# Side-chain substitutions in a nanobody against the antirestriction protein ArdA

The surface covered by the binder on antirestriction protein ArdA from Listeria booriae combined acidic side chains with small hydrophobic patches. It took in the target's N-terminus, a helical stretch, and neighbouring strands and loops. All structures and binding outcomes described here were predicted computationally, and none was measured.

Target sequence: MEQMQVYIVNLGKYNEGISQGAWFNLPVAYEVVAEKIGLNKQYEEYAIHDYEAPFKISEFNNLDFLNRIANQIEEKQGNPAIDYLDKFVEDGWYENFEDALDGIGAVHICENCSTMQDVAIEFVESQSYYSDMPSIISFNINYEAVAKQLADEGYYYVTGDGIVFQRFEG

Starting binder, a nanobody (VHH) of 117 residues: EVQLVESGGGLVQPGGSLRLSCVGSGRTSRIANMGWYRQAPGQEPEFLARIFRTGLIQYADSVKGRFTISRDLAKSTVYLQMDYLKPEDTAVYYCNAVLGWSLETAWGQGTQVTVSS

Predicted starting complex, target first:
């Protein structure tokens, strides 16, 4: 996984027409940034003019916040959902990237499923009463309707390439 | 930004084995998972196996027990060991990679596997 990167400029120098900025991998200490781009008592302000990250970074985002997010990403690299969090947010499964990152511990891959129909089949066949169903009932289960209801509950996310994520209420 | 090159395809008799390799280059640190698909003429591509950056592996039921996916992280390379090959395994085999945080997918050009007596 590549680190988040930000291009930080000395805002005071920039407003004077002087280009003084650099790319930084996150997390990065303020003191390292300050030394590199010339922040001091006279030039205290910085701005983010470009970035590589899984969410939109505003020009005036706080460096401490960005460093916190970067540290959490590193900490949570052991969950395969980490690489999909931006897509979860884009599609509305989580409200924002920090929420998705906070919730990742409850997210798991449904290893034997590639579609919601697969989830529905596994759900029905896992019921303790399934093996005892009369065949007139078991042969007529509307799996499409089961899949729709499970999908509507909001605990599943299906990727275009056939990965099913499930989150548990935490 | 990721390029994939497959190798190891060829002609093999039924019951034989082949090992496919897929070498990635470019921004390989962005890869979330790598995997294998195959496509016979006139058919939709069929998923075979994938390995996640975390080491988690998924197999399609049709190849479970016969095919084994593995990787060499230092070389950005993924392998598909195919044992007990059957004529119905004849297809073009494609490596793919899914990039994290963009959902961009990279595909190799494919390698032909032919199983016939």
């Amino acid at each position: 996984m590549e680190q988040m990167q930000v291009y930080i400029v000395n805002l005071g120098k920039y407003n004077e027409g002087i280009s003084q900025g650099a790319w930084f991998n996150l997390p990065v200490a303020y003191e390292v940034v300050a030394e590199k781009i010339g922040l001091n008592k006279q030039y205290e302000e910085y701005a983010i003019h470009d970035y590589e990250a899984p969410f939109k970074i505003s020009e005036f985002n706080n460096l401490d916040f960005l460093n916190r997010i970067a540290n959490q990403i590193e900490e949570k690299q052991g969950n395969p959902a980490i690489d999909y969090l931006d897509k979860f947010v884009e599609d509305g499964w989580y409200e924002n990237f920090e929420d998705a990152l906070d919730g990742i511990g409850a997210v798991h891959i449904c290893e034997n499923c590639s579609t919601m129909q697969d989830v529905a089949i596994e759900f029905v066949e896992s019921q303790s009463y399934y093996s005892d169903m009369p065949s007139i009932i078991s042969f007529n289960i509307n799996y499409e309707a089961v899949a729709k209801q499970l999908a509507d509950e909001g605990y599943y996310y299906v990727t275009g390439d056939g990965i099913v994520f499930q989150r548990f209420e935490g | 930004e990721v390029q994939l090159v497959e190798s190891g395809g060829g002609l093999v008799q039924p019951g034989g084995s082949l090992r496919l390799s897929c070498v990635g280059s470019g921004r390989t640190s962005r890869i979330a998972n790598m995997g294998w698909y195959r496509q016979a003429p006139g058919q939709e591509p069929e998923f075979l196996a994938r390995i996640f950056r975390t080491g988690l592996i998924q197999y399609a039921d049709s190849v479970k027990g016969r095919f084994t996916i593995s990787r060499d992280l230092a070389k950005s390379t993924v392998y598909l060991q195919m044992d007990y090959l059957k004529p119905e395994d004849t297809a073009v085999y494609y490596c793919n990679a899914v990039l994290g945080w963009s959902l961009e997918t990279a595909w190799g050009q494919g390698t032909q596997v032919t199983v016939s007596s």

Residues were numbered sequentially along each chain, without an antibody numbering scheme. In the starting model, R27 and R30 of the binder's CDR1 loop formed salt bridges with target E2 and E52. In CDR2, F52 lay against target P80, I109 and I163, while binder R50 and R53 paired with target D161 and D83, respectively. In CDR3, W101 sat between the target's N-terminus and helical stretch, and binder L103 rested on target Y84 and K87. Each variant was built from, and compared with, the best design at that point, termed the incumbent.

## 1. N to H at position 33 and M to W at position 34

The first variant combined N to H at position 33 with M to W at position 34, and its predicted affinity was raised relative to the starting design. In CDR1, H33 kept the hydrogen bond that asparagine had made to target Y84 and added packing against target I163. Neither methionine nor tryptophan at position 34 touched the target consistently. Elsewhere, the salt bridges from binder R27 to target E2 and from binder R50 to target D161 disappeared, as did the contact of binder W101 with target D86.

The histidine ring may have covered the hydrophobic surface better, or W34 may have helped to position the loop, but their effects were not separated. This variant became the incumbent.

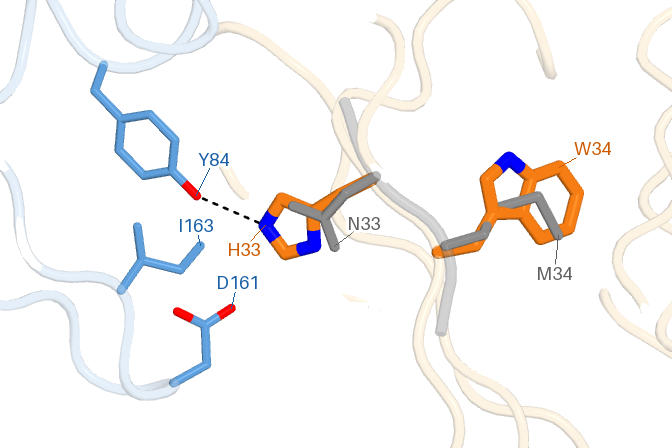
N to H at position 33 and M to W at position 34, with old side chains in gray, new ones in orange, and target Y84, D161 and I163 in blue. In every panel, a dashed line is a polar contact in that particular model; a bond that most other predictions lack is treated as absent in the text.

## 2. L to Y at position 56

With L to Y at position 56, modelled binding was probably looser than that of the incumbent. The CDR2 leucine had rested on target I109, and tyrosine reached both that residue and target P80. Binder T54, however, lost its contact with target P80, and binder Q58 lost its hydrogen bond to the backbone of target E111. The larger ring seemed to have displaced its neighbours, a cost that a new hydrogen bond from binder H33 to target D161 did not offset. L56 was retained.

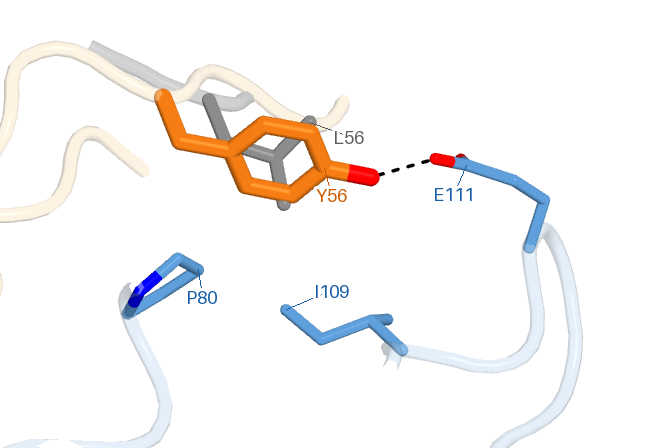
L to Y at position 56, shown with target P80, I109 and E111.

## 3. F to L at position 52 and L to M at position 56

Together, F to L at position 52 and L to M at position 56 were expected to leave binding about as it was. The smaller L52 still touched target P80 but no longer reached target I109 or I163. The flexible M56 kept the contact with target I109 and extended to target E111, and binder H33 gained a hydrogen bond to target D161. These gains may have balanced the loss of aromatic packing. Neither substitution was carried forward.

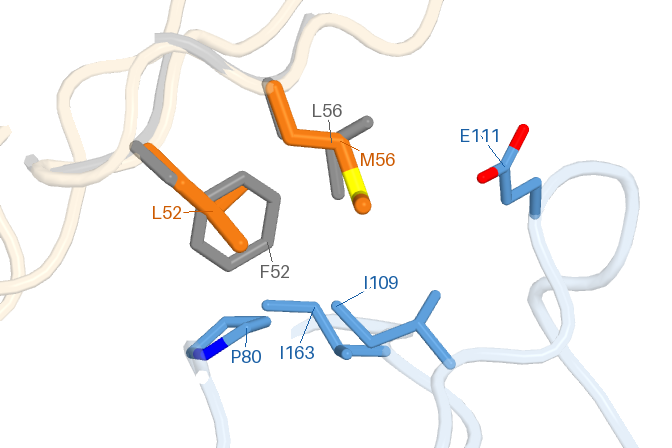
F to L at position 52 and L to M at position 56, beside target P80, I109, E111 and I163.

## 4. H to R at position 33

Computed affinity for the target was reduced after H to R at position 33. Like histidine, arginine hydrogen-bonded to target Y84 and lay against target I163, and it also formed a salt bridge with target D161. The contacts therefore did not explain the result. One possibility was that confining a long, charged side chain and stripping it of water cost more than the salt bridge returned. The incumbent kept H33.

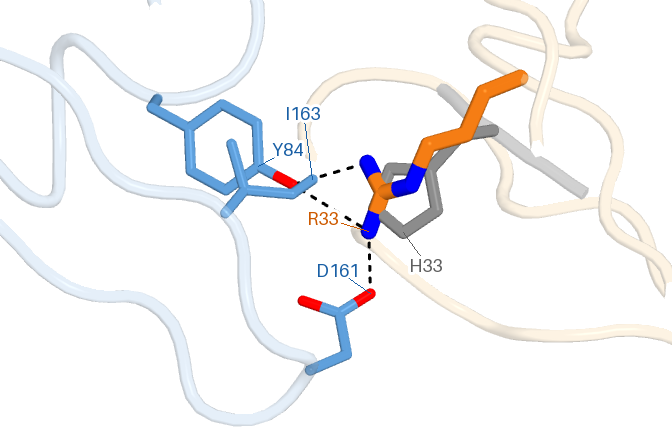
H to R at position 33, shown with target Y84, D161 and I163.

## 5. S to N at position 29

Substituting S to N at position 29 left the predicted stability of the complex essentially unchanged. The CDR1 serine had only grazed target M1 and E2, whereas N29 made a backbone-to-backbone hydrogen bond with target M1. That bond did not involve the new side chain, and a contact with a potentially mobile chain end may have been worth little. S29 was retained.

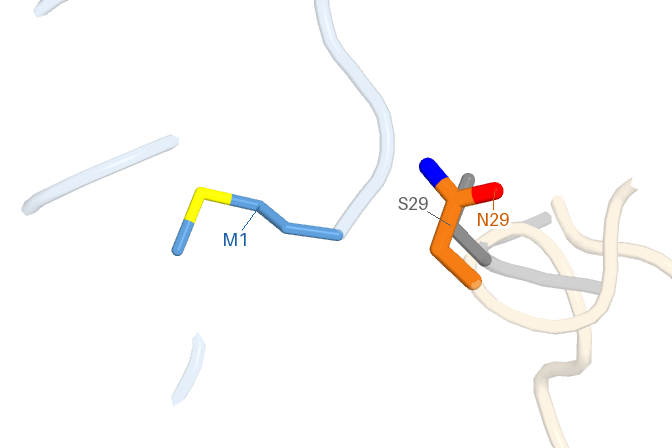
S to N at position 29, next to target M1.

## 6. L to I at position 56

For the variant with L to I at position 56, predicted affinity fell relative to the incumbent. Leucine had contacted target I109, while isoleucine contacted target P80 instead. The two side chains are equal in size and similarly hydrophobic, so shape was the likely cause: branching closer to the backbone may have drawn the residue away from target I109 and toward a proline that the binder already covered. The substitution was discarded.

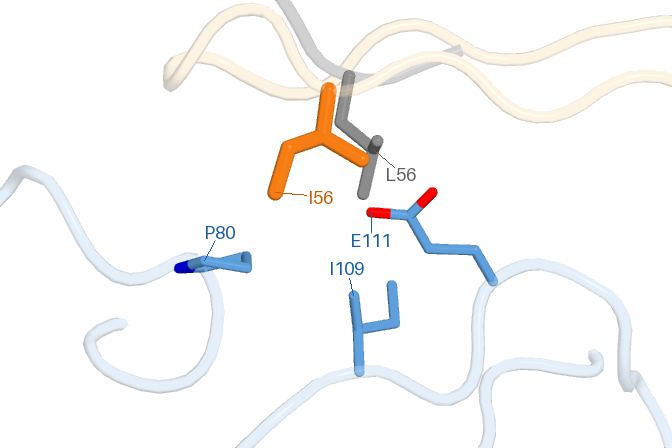
L to I at position 56, with target P80, I109 and E111.

## 7. R to I at position 50 and W to F at position 101

This variant paired R to I at position 50 with W to F at position 101, and its predicted affinity was greatly lowered. In the incumbent, R50 of CDR2 hydrogen-bonded to the backbone of target D161 and leaned on target I163, while W101 of CDR3 nestled among target E2, M4, A53, P54 and I73. The variant could not be placed reliably on the target, so its contacts were unknown. An isoleucine side chain cannot donate a hydrogen bond, and phenylalanine offers less surface than tryptophan, so either substitution could have been responsible. Both were dropped.

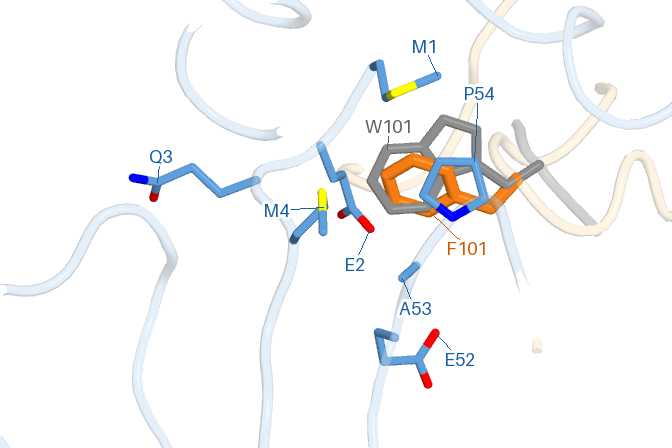
W to F at position 101, among target M1, E2, Q3, M4, E52, A53 and P54.

## 8. R to S at position 30 and T to Y at position 54

With R to S at position 30 and T to Y at position 54, modelled binding was probably indistinguishable from that of the incumbent. In CDR1, S30 offered target E2 a hydrogen bond in place of arginine's packing and salt bridge. In CDR2, Y54 covered target G78 and P80 as threonine had, so the extra bulk found no new partner. Binder W101 gained contact with target E52, and binder R53 lost its hydrogen bond to target Q77. The salt bridge at position 30 appeared dispensable in this combination, although opposing effects could have cancelled. The incumbent stood.

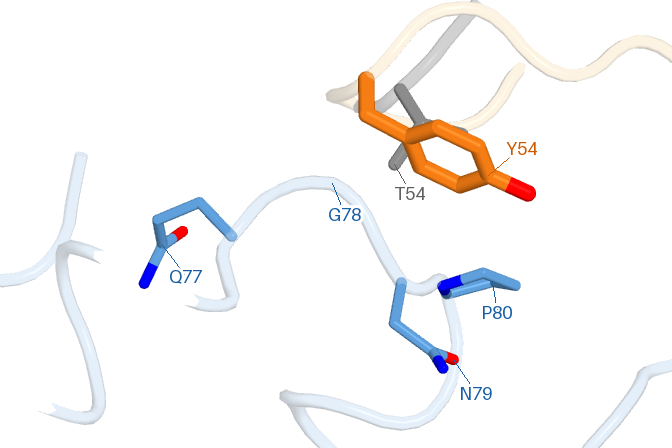
T to Y at position 54, beside target Q77, G78, N79 and P80.

## 9. G to D at position 100

G to D at position 100 was expected to weaken binding severely. The CDR3 glycine had made only glancing contact with target E2 and D83, and no dependable binding geometry emerged for the aspartate variant. A carboxylate near those acidic residues would probably have been repelled. The loop may also have needed glycine's small size or backbone freedom to present the adjacent W101. G100 was retained.

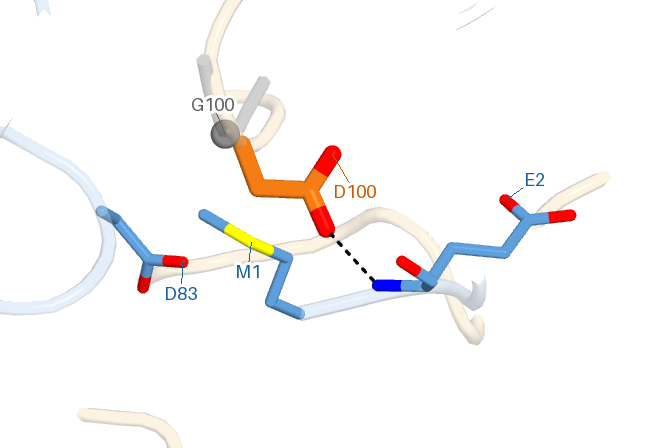
G to D at position 100, shown with target M1, E2 and D83.

## 10. A to D at position 32 and H to F at position 33

Computed affinity was sharply reduced after A to D at position 32 and H to F at position 33. In the incumbent, A32 sat against target D83, and H33 hydrogen-bonded to target Y84 while touching target I163. The variant's placement was too uncertain for contacts to be assigned. Aspartate at position 32 would plausibly have brought like charges together, and phenylalanine would have added bulk while removing a hydrogen-bonding group. The loss could not be attributed to either alone, and neither was kept.

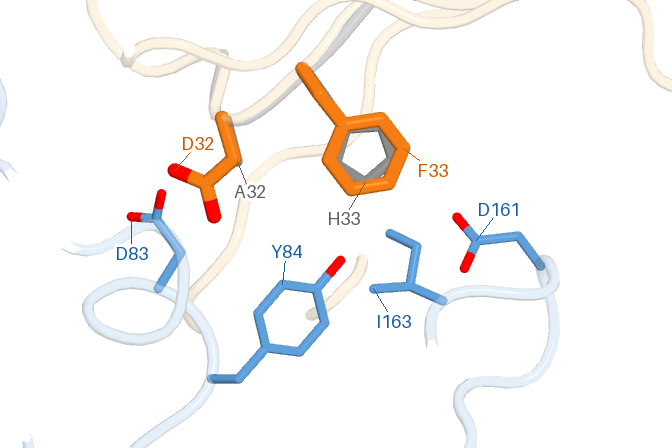
A to D at position 32 and H to F at position 33, overlaid on the incumbent's pose, with target D83, Y84, D161 and I163.

## 11. R to I at position 53

Substituting R to I at position 53 destabilized the predicted complex. The CDR2 arginine had formed a hydrogen bond with target Q77 and a salt bridge with target D83, whereas isoleucine made no persistent contact. Because the substitution was made alone, it suggested that this site rewarded a long, positively charged side chain able to reach the acidic helix. R53 stayed in place.

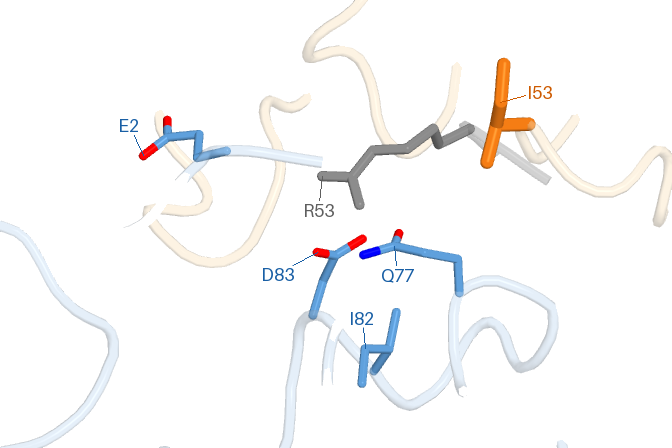
R to I at position 53, with target E2, Q77, I82 and D83.

## 12. W to Y at position 101 and L to V at position 103

For the variant with W to Y at position 101 and L to V at position 103, predicted affinity fell steeply. Binder W101 had occupied the site lined by target E2, M4, A53, P54 and I73, and binder L103 had lain across target Y84 and K87. No trustworthy arrangement of the new complex was obtained. Both substitutions made CDR3 side chains smaller, which suggested that aromatic or aliphatic character was insufficient without the size to match at one or both positions. The incumbent was unchanged.

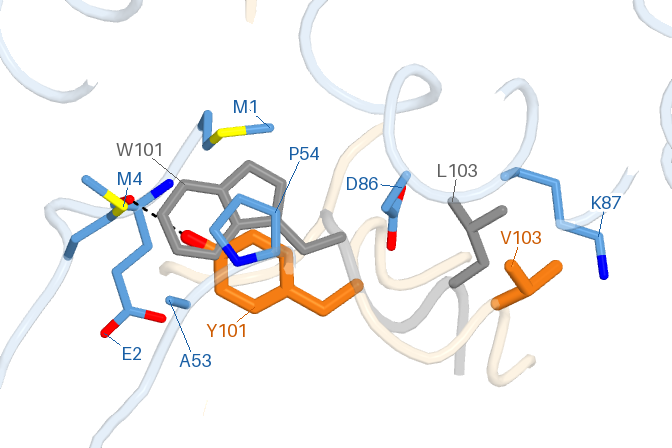
W to Y at position 101 and L to V at position 103, among target M1, E2, M4, A53, P54, D86 and K87.

## 13. L to R at position 56 and L to G at position 103

Here L to R at position 56 accompanied L to G at position 103, and predicted affinity was lowered by a wide margin. Binder L56 had covered target I109, and binder L103 had covered target Y84 and K87. The variant's position on the target could not be resolved. Arginine would have brought charge to a hydrophobic contact, while glycine removed a packing side chain and may have loosened CDR3. Their shares in the loss were unknown, and both were discarded.

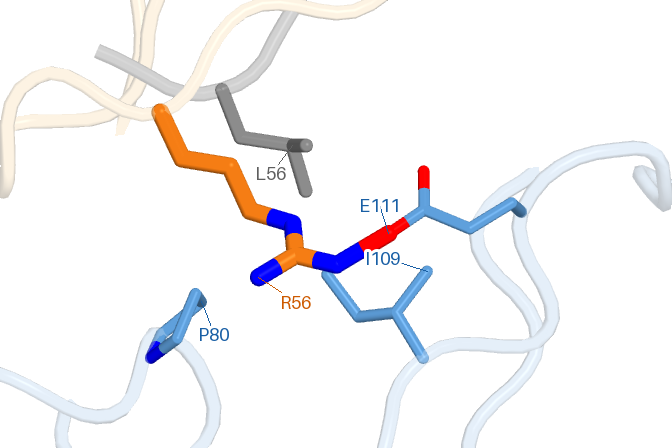
L to R at position 56, beside target P80, I109 and E111.

## 14. H to L at position 33 and L to W at position 99

With H to L at position 33 and L to W at position 99, modelled binding was probably tighter than that of the incumbent. L33 gave up the hydrogen bond to target Y84 and only brushed that residue and target I163. Position 99, in CDR3, had no lasting target contact before or after. Elsewhere, binder R53 gained packing against target M1, binder L103 reached target D83, and binder W101 exchanged contact with target I73 for target E52.

The contacts of the substituted residues did not account for the improvement, which may have come from a resettling of the loops caused by either or both. This variant became the incumbent.

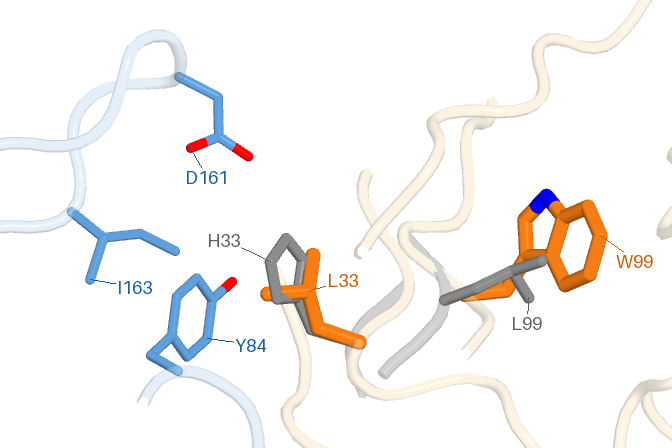
H to L at position 33 and L to W at position 99, shown with target Y84, D161 and I163.

## 15. T to Q at position 54

T to Q at position 54 was expected to improve binding. Glutamine preserved threonine's contacts with target G78 and P80, added packing against target N79, and hydrogen-bonded to the backbone of target Q77. Its flexible, amide-tipped side chain appeared to follow this target loop in a way that neither the short threonine nor the rigid tyrosine had. The substitution was carried forward.

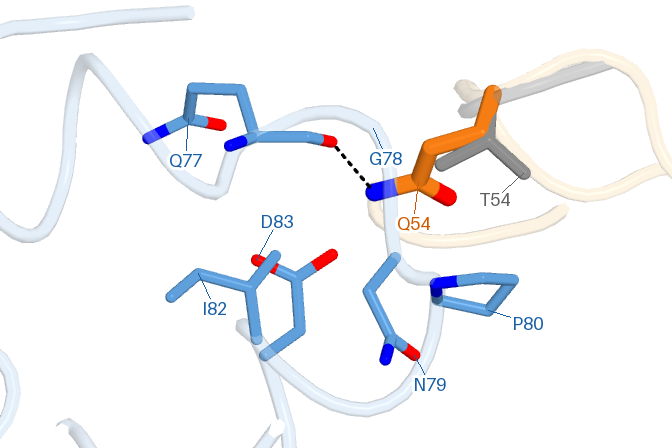
T to Q at position 54, with target Q77, G78, N79, P80, I82 and D83.

## The resulting design and the preferences of the target

The best design overall was variant 15, which carried N to L at position 33, M to W at position 34, T to Q at position 54 and L to W at position 99. It was predicted to bind far better than the starting nanobody, and its interface was modelled with confidence.

Final sequence: EVQLVESGGGLVQPGGSLRLSCVGSGRTSRIALWGWYRQAPGQEPEFLARIFRQGLIQYADSVKGRFTISRDLAKSTVYLQMDYLKPEDTAVYYCNAVWGWSLETAWGQGTQVTVSS

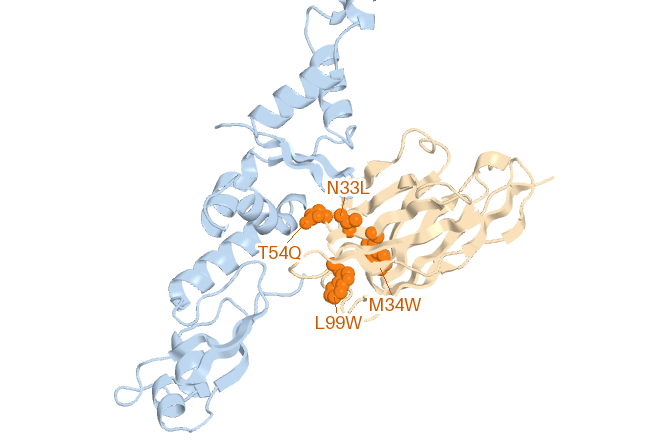
The whole final complex, with the target in pale blue, the binder in pale orange, and side chains that differ from the start as orange spheres.

In CDR3, the predictions favored glycine at position 100, a large tryptophan at 101 against target M4, A53 and P54, and leucine at 103 across target D83, Y84 and K87. Every variant that shrank binder W101 or L103 fared far worse, although each carried a second substitution.

In CDR2, they favored arginine at 53 for target D83, glutamine at 54 for the loop around target Q77, and leucine at 56 for target I109. Binder R50 and F52 completed the coverage around target I163, but neither was varied alone. Binder L33, W34 and W99 arrived in successful pairs while making little direct contact, so any benefit from them was probably indirect. Binder positions 29 and 30 tolerated the substitutions tried.

The predictions argued against tyrosine or isoleucine at binder position 56 and against acidic side chains facing target E2 and D83, most clearly at binder position 100. They also disfavored arginine at binder position 33, showing that even on this acidic surface an added salt bridge did not guarantee better predicted binding.